# Designing a minibinder against a Bacillota macro domain-containing protein

Target sequence: MDIRFTNDNIFDVNAESIVYFTDNTLIGEKSNELIENAGERILETIQKLNGCPTGEVKIIPGYNLKQNYVFLSVLPEKIENKVEIELFKSLFNKLFILAEEYKISSFAIDVLYMQTIYGDNYIRLLNNIVRSTDMKYNDYTIYMSKEIN

Starting 76-residue binder: MKTLVRITIEAKRKDGSKGTLIAKILEKDGKLFYQEYAEFIKNNGERIKAYKYIKNSEDNEDKKFDIIMEFLKDLL

Folding the sequences together gives this model.
Amino acid sequence: MDIRFTNDNIFDVNAESIVYFTDNTLIGEKSNELIENAGERILETIQKLNGCPTGEVKIIPGYNLKQNYVFLSVLPEKIENKVEIELFKSLFNKLFILAEEYKISSFAIDVLYMQTIYGDNYIRLLNNIVRSTDMKYNDYTIYMSKEIN
Amino acid sequence: MKTLVRITIEAKRKDGSKGTLIAKILEKDGKLFYQEYAEFIKNNGERIKAYKYIKNSEDNEDKKFDIIMEFLKDLL
């Protein structure tokens, strides 16, 4: 497994997929940047999904993005207990199951967003992301996108 | 040796200086090893290198991964 921390914008990362964090509606303000970068056609696809529960992930085409796929992912708003940690882990387990189905082996993850909602504790949660992979079966490249000044 | 996990951190500052940290969890004969390489390129082009290699007597990659992530906390 290859993990790369970068200060590049997530949409500029040369990966097959982008892991994009948004709200349960998938079409709220958190999705505006995605729609602006992917083009208006992605909005029609997102609307047909009829939202996404917390701890769930849905895969769609990238359209005008550099990345070929988008993992629309709904994180728990806080992580203060084991149930919330298990929702976080469940999301990434499902994500990597979908990745195997679509033969995706490279991912750009918006870790700046994770820092925004979880604070400095986000670093410990990155550990849970990696542990959601089966390192003996998977040769993934994971780009951790954060603007570092 | 086989690399199980490679972690790369790159940072570029506005003055043109660059920092790179590469941390690895390696495996040989069921034993785990930690390797760390750090490189800093000053804005005048001077390169500073540092290298660290640690043999782990425990065969628990989960603990090594936790240690690496805690070490990276101050860099991120």

The site combines the target's first strand, Met1 to Thr6, with a helical surface bearing Ile123, Leu126, Asn127, Val130 and Arg131. The binder's first strand pairs with the target strand through backbone hydrogen bonds, while its helix lies against the helical surface. Every structure and outcome described here is computed, not measured.

Each round makes replacements in the binder and is compared with the current lead, initially the starting design.

## Round 1: I7L

Binder Ile7 packs against target Ile3 and Phe5. What happens with its isomer, leucine?

The replacement is expected to reduce affinity. No reliable binding arrangement emerges, suggesting that shape matters here, perhaps because isoleucine's branching near the backbone suits a strand.

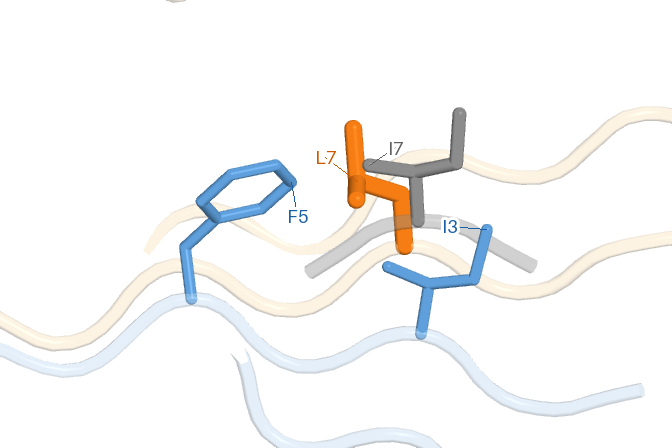
I7L beside target Ile3 and Phe5, with the old side chain gray, the new one orange and target residues blue. The close-ups each come from a single predicted structure, whose polar contacts are dashed; the text goes by what most predictions agree on, which may be fewer bonds.

## Round 2: T8V

Binder Thr8 makes backbone hydrogen bonds with target Ile3 and Phe5 and rests against Arg4. Does exchanging its hydroxyl for a methyl matter?

Affinity is expected to stay about the same, so the lead stands. Valine keeps all these contacts, which suggests the hydroxyl is dispensable.

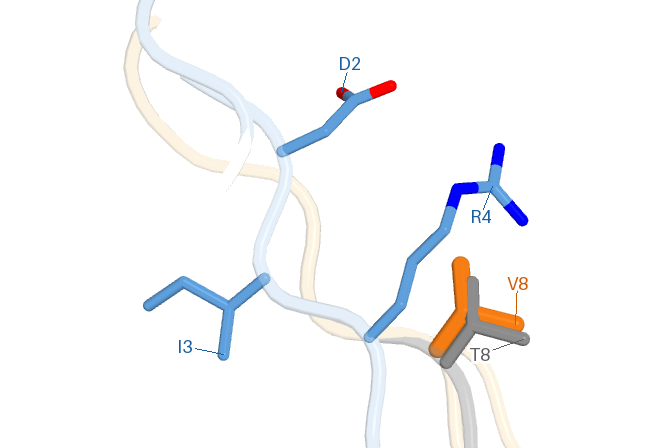
T8V with target Asp2, Ile3 and Arg4.

## Round 3: R6K/I7T

Binder Arg6 pairs with the backbone of target Met1 and Ile3, next to the packing of Ile7. How do lysine and threonine fare?

Together they are expected to reduce affinity sharply, and the binder has no dependable placement. Threonine's polarity may suit the hydrophobic patch poorly, though lysine could also contribute.

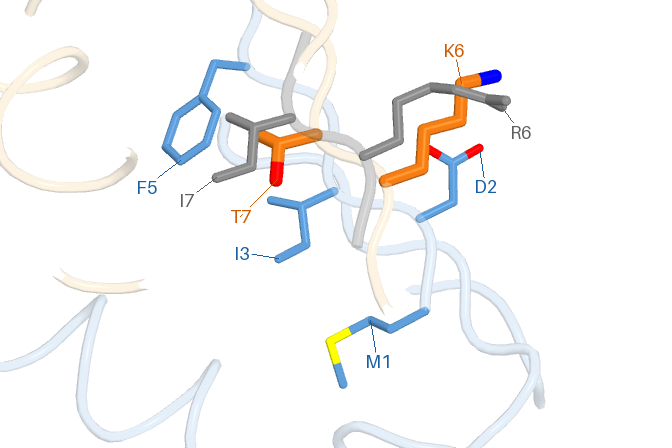
R6K/I7T with target Met1, Asp2, Ile3 and Phe5.

## Round 4: R6M/I7Y

What if the same two strand residues become methionine and tyrosine?

This pair is expected to reduce affinity, again leaving the docking uncertain. Lost charge at position 6 or added bulk at position 7 could be responsible.

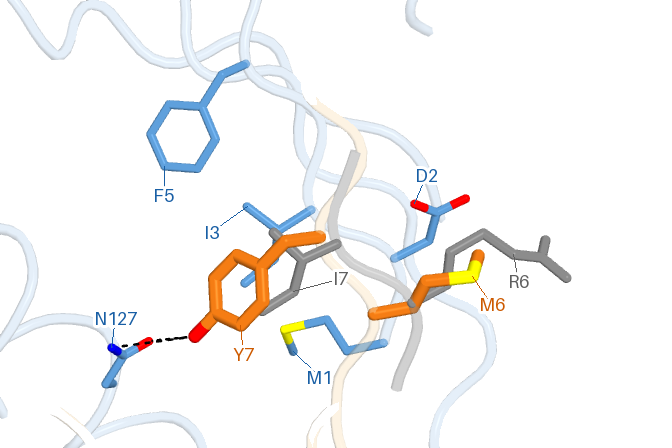
R6M/I7Y with target Met1, Asp2, Ile3, Phe5 and Asn127.

## Round 5: D66N

Binder Asp66 hydrogen-bonds to target Asn127 and forms a salt bridge with Arg131. What does neutral asparagine do?

Little change in affinity is expected, and the lead stays. Asn66 holds no lasting target contact, while binder Leu76 gains packing on target Ile123. The lost polar contacts appear nonessential.

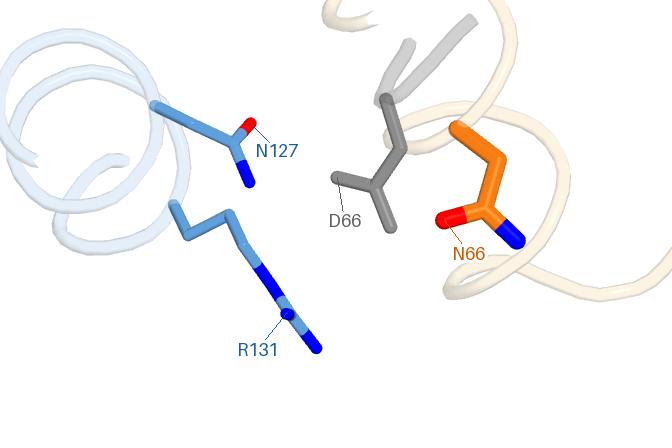
D66N with target Asn127 and Arg131.

## Round 6: R6E/K12D/D66E

Binder Arg6 pairs with the target strand, Lys12 grazes target Asn7, and Asp66 engages target Asn127 and Arg131. What follows from two charge reversals and a longer acid?

The combination is expected to reduce affinity, and no convincing complex forms. Glu6 might be repelled by target Asp2, but the three effects cannot be separated.

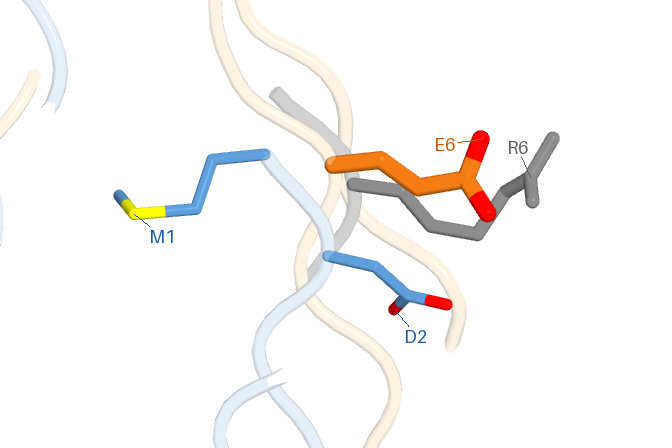
R6E with target Met1 and Asp2.

## Round 7: T8S/M69F

Binder Thr8 lies against target Arg4, and Met69 only brushes target Phe5, Ile123 and Leu126. How do a smaller strand residue and an aromatic helix residue perform?

They are expected to enhance affinity, making this the current lead. The binder shifts: Ser8 keeps its backbone bonds but leaves Arg4, Phe69 packs on target Ile123 and Arg124, and binder Leu72 reaches target Phe5. The ring may fill the space between the helices better, though neither replacement is tested alone.

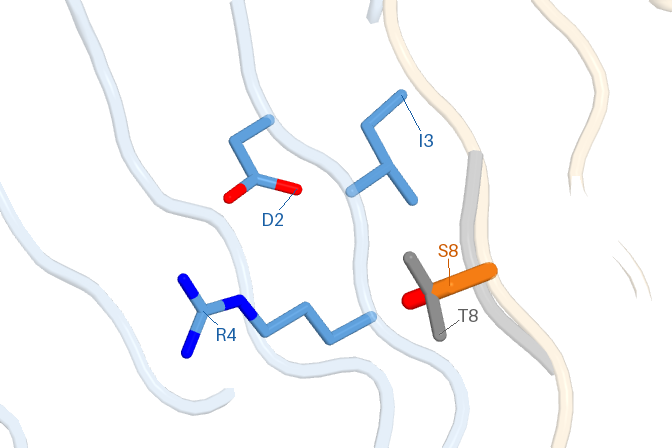
T8S with target Asp2, Ile3 and Arg4.

## Round 8: R6Y/F69W

Binder Arg6 now forms a salt bridge with target Asp2, despite nearby Arg4, and Phe69 packs on target Ile123 and Arg124. What do tyrosine and tryptophan bring?

Reduced affinity is expected. Tyr6 retains the backbone bonds but merely packs on Asp2, while Trp69 adds contact with target Asn127. Losing the salt bridge or enlarging the ring may outweigh that addition.

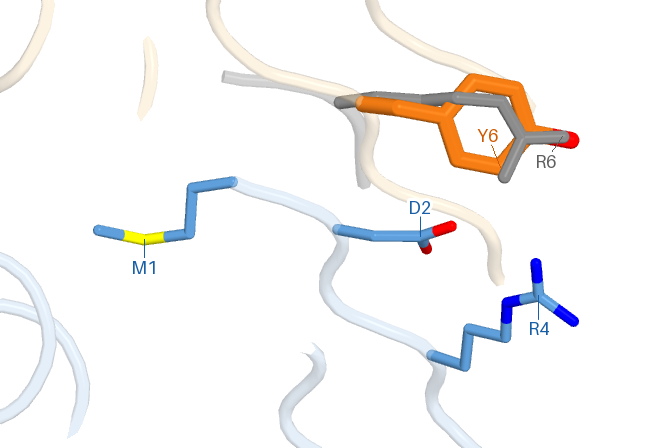
R6Y with target Met1, Asp2 and Arg4.

## Round 9: E61R/D62M/F65L

Binder Glu61 has no regular target partner, Asp62 forms a salt bridge with target Arg131, and Phe65 packs on target Val130 and Arg131. What comes of replacing all three?

Affinity is expected to be essentially unchanged, so none is kept. All three new residues touch target Met135, Met62 packs on Arg131, and binder Asp66 takes over the salt bridge. The gains and losses seem to balance.

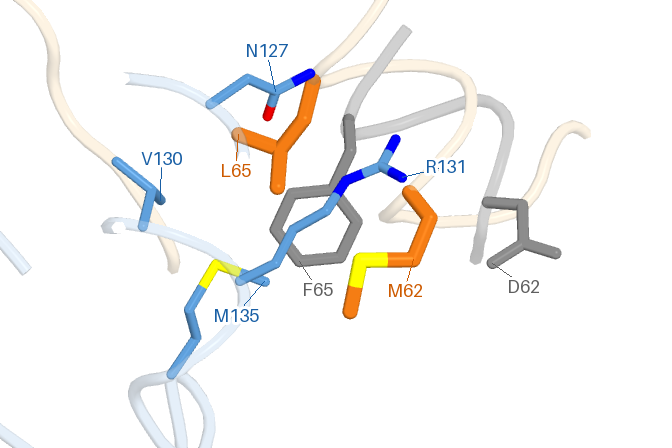
D62M/F65L with target Asn127, Val130, Arg131 and Met135.

## Round 10: F65L

What does leucine alone do in place of binder Phe65, against target Val130 and Arg131?

It is expected to leave affinity much as it is, and the lead holds. Leu65 keeps both contacts, so an aromatic ring seems unnecessary here.

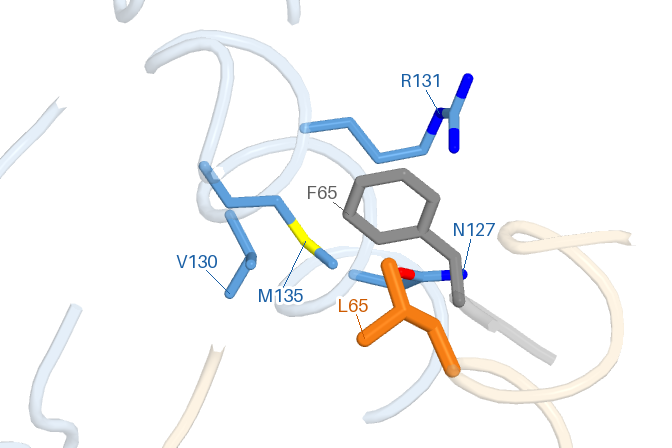
F65L with target Asn127, Val130, Arg131 and Met135.

## Round 11: V5L/K73E

Binder Val5 scarcely reaches target Met1 and Ile3, and Lys73 only skims target Ile123. What is the effect of leucine and glutamate?

The pair is expected to enhance affinity and becomes the current lead. Leu5 packs on target Met1, Ile3 and Val130, and Glu73 on Ile123. Leucine's longer reach into a hydrophobic patch is a plausible reason, but glutamate may share the credit.

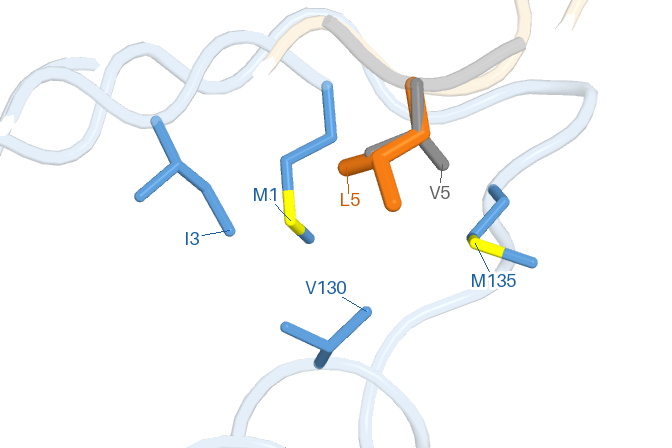
V5L with target Met1, Ile3, Val130 and Met135.

## Round 12: L75A

Binder Leu75 makes no sustained contact with the target. Does trimming it to alanine matter?

This replacement is expected to enhance affinity and is carried forward. Ala75 also stays clear of the target, and contacts elsewhere are both gained and lost, leaving the improvement unexplained.

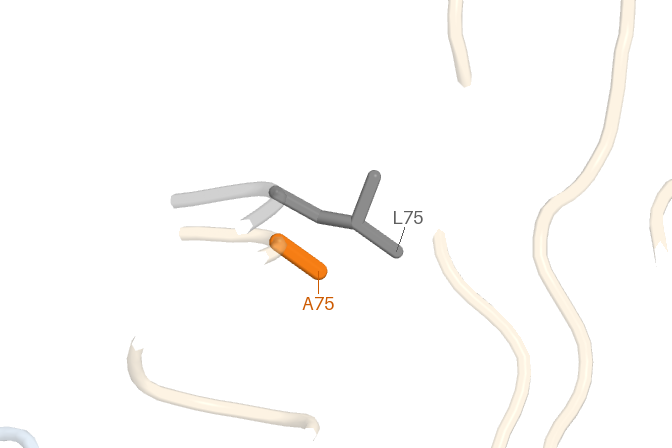
L75A, with no target residue close enough to draw.

## Round 13: I9V/K64A/F65L

Binder Ile9 packs on target Phe5, Lys64 on Met135, and Phe65 on Val130 and Arg131, with a backbone hydrogen bond to Asn127. What happens when all three shrink?

Enhanced affinity is expected, and all three enter the lead. Val9 keeps Phe5, Ala64 loses contact, and Leu65 packs on Arg131 and Met135. Binder Asp66 regains its salt bridge with Arg131, and Phe69 moves toward target Leu126. Smaller side chains may let the helix settle, although F65L alone made little difference earlier.

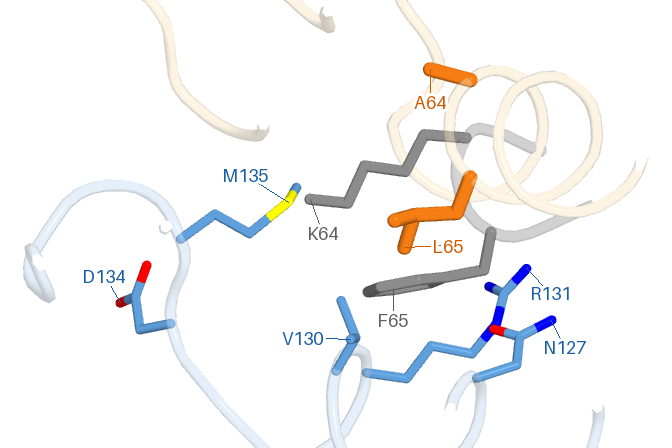
K64A/F65L with target Asn127, Val130, Arg131, Asp134 and Met135.

## Round 14: L5Y/R6M/S8N

Binder Leu5 packs on target Met1, Ile3 and Met135, Arg6 forms its salt bridge with Asp2, and Ser8 pairs with the target backbone. How does the strand take tyrosine, methionine and asparagine?

A large reduction in affinity is expected. The backbone bonds survive and Asn8 touches target Arg4, but Met6 cannot form the salt bridge, and Tyr5 trades Ile3 and Met135 for Val130. Strand pairing alone appears insufficient.

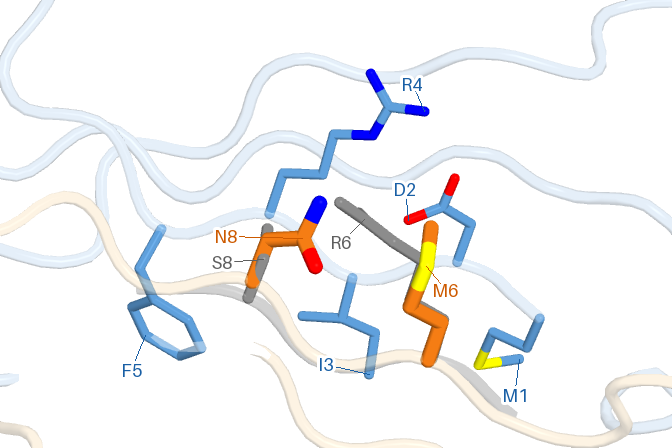
R6M/S8N with target Met1, Asp2, Ile3, Arg4 and Phe5.

## Round 15: E58V

Binder Glu58 sits in a loop without a steady target partner. What does valine change?

It is expected to enhance affinity, giving a new lead. Val58 has no steady partner either, so the contacts offer no explanation.

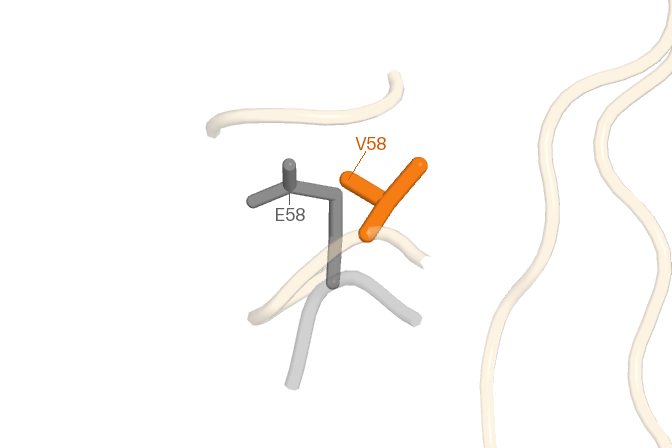
E58V, with no target residue near enough to show.

## Round 16: I68A

Binder Ile68, in the helix, has no persistent target contact. How does alanine compare?

The replacement is expected to reduce affinity. Ala68 likewise stays off the target, so any cause is probably indirect, perhaps weaker packing within the binder.

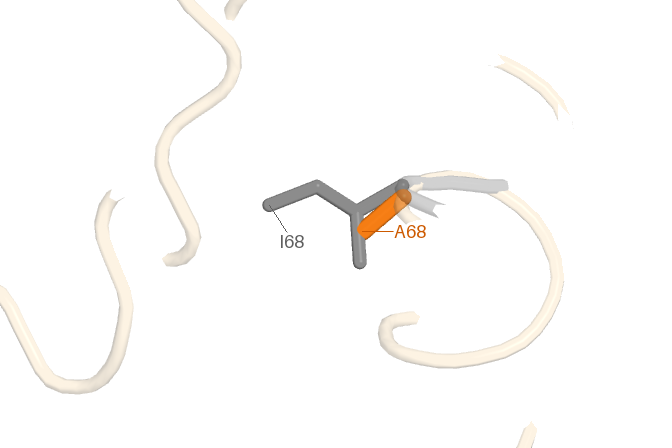
I68A, with no target residue within drawing range.

## Round 17: R6L/E61T/F69L

Binder Arg6 engages target Asp2, Glu61 lightly touches Met135, and Phe69 packs on Leu126, Asn127 and Val130. What results from two leucines and a threonine?

They are expected to reduce affinity greatly. Thr61 packs on Met135, but Leu6 keeps only backbone bonds and Leu69 touches only Asn127. Losing both the salt bridge and hydrophobic packing is the likely cost.

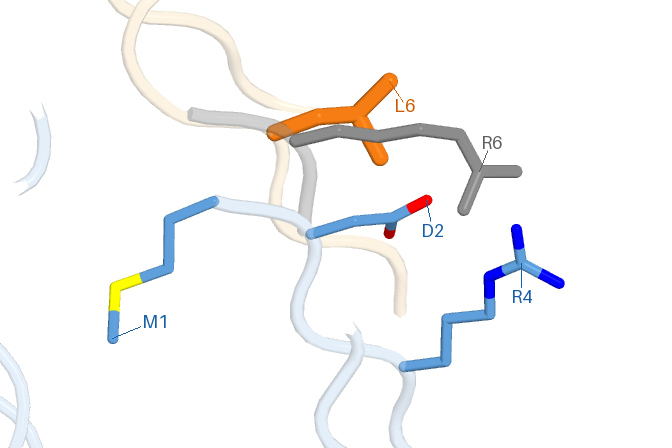
R6L with target Met1, Asp2 and Arg4.

## What this target wants from a binder

The best design, from round 15, carries V5L/T8S/I9V/E58V/K64A/F65L/M69F/K73E/L75A. It has a confidently modelled interface and is expected to bind far better than the start.

Final sequence: MKTLLRISVEAKRKDGSKGTLIAKILEKDGKLFYQEYAEFIKNNGERIKAYKYIKNSVDNEDKALDIIFEFLEDAL

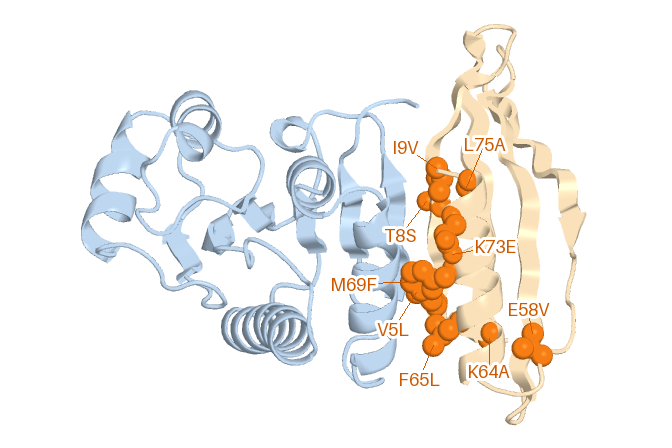
The final complex, with the target pale blue, the binder pale orange and side chains that differ from the start as orange spheres.

The predictions favor a binder strand that pairs with target Met1, Ile3 and Phe5 through the backbone of positions 4, 6, 8 and 10. Its side chains should offer leucine at 5 for target Met1 and Ile3, isoleucine at 7 and valine at 9 for target Phe5, and a small residue at 8. Arginine at 6 faces target Asp2. Every design replacing it fares worse, though always alongside other changes.

On and just beyond the binder helix, the predictions favor phenylalanine at 69 against target Leu126, Asn127 and Val130, and leucines at 72 and 76 against target Phe5 and Ile123, with Glu73 also resting on Ile123. Position 65 accepts leucine or phenylalanine. Binder Asp62 and Asp66 complement target Arg131, although each can be lost with little predicted change.

Away from the interface, Val58 and Ala75 are favored for unclear reasons. The predictions argue against replacing binder Ile7 or trimming Ile68 and, less certainly, against tyrosine at 5, asparagine at 8, and tryptophan or leucine at 69.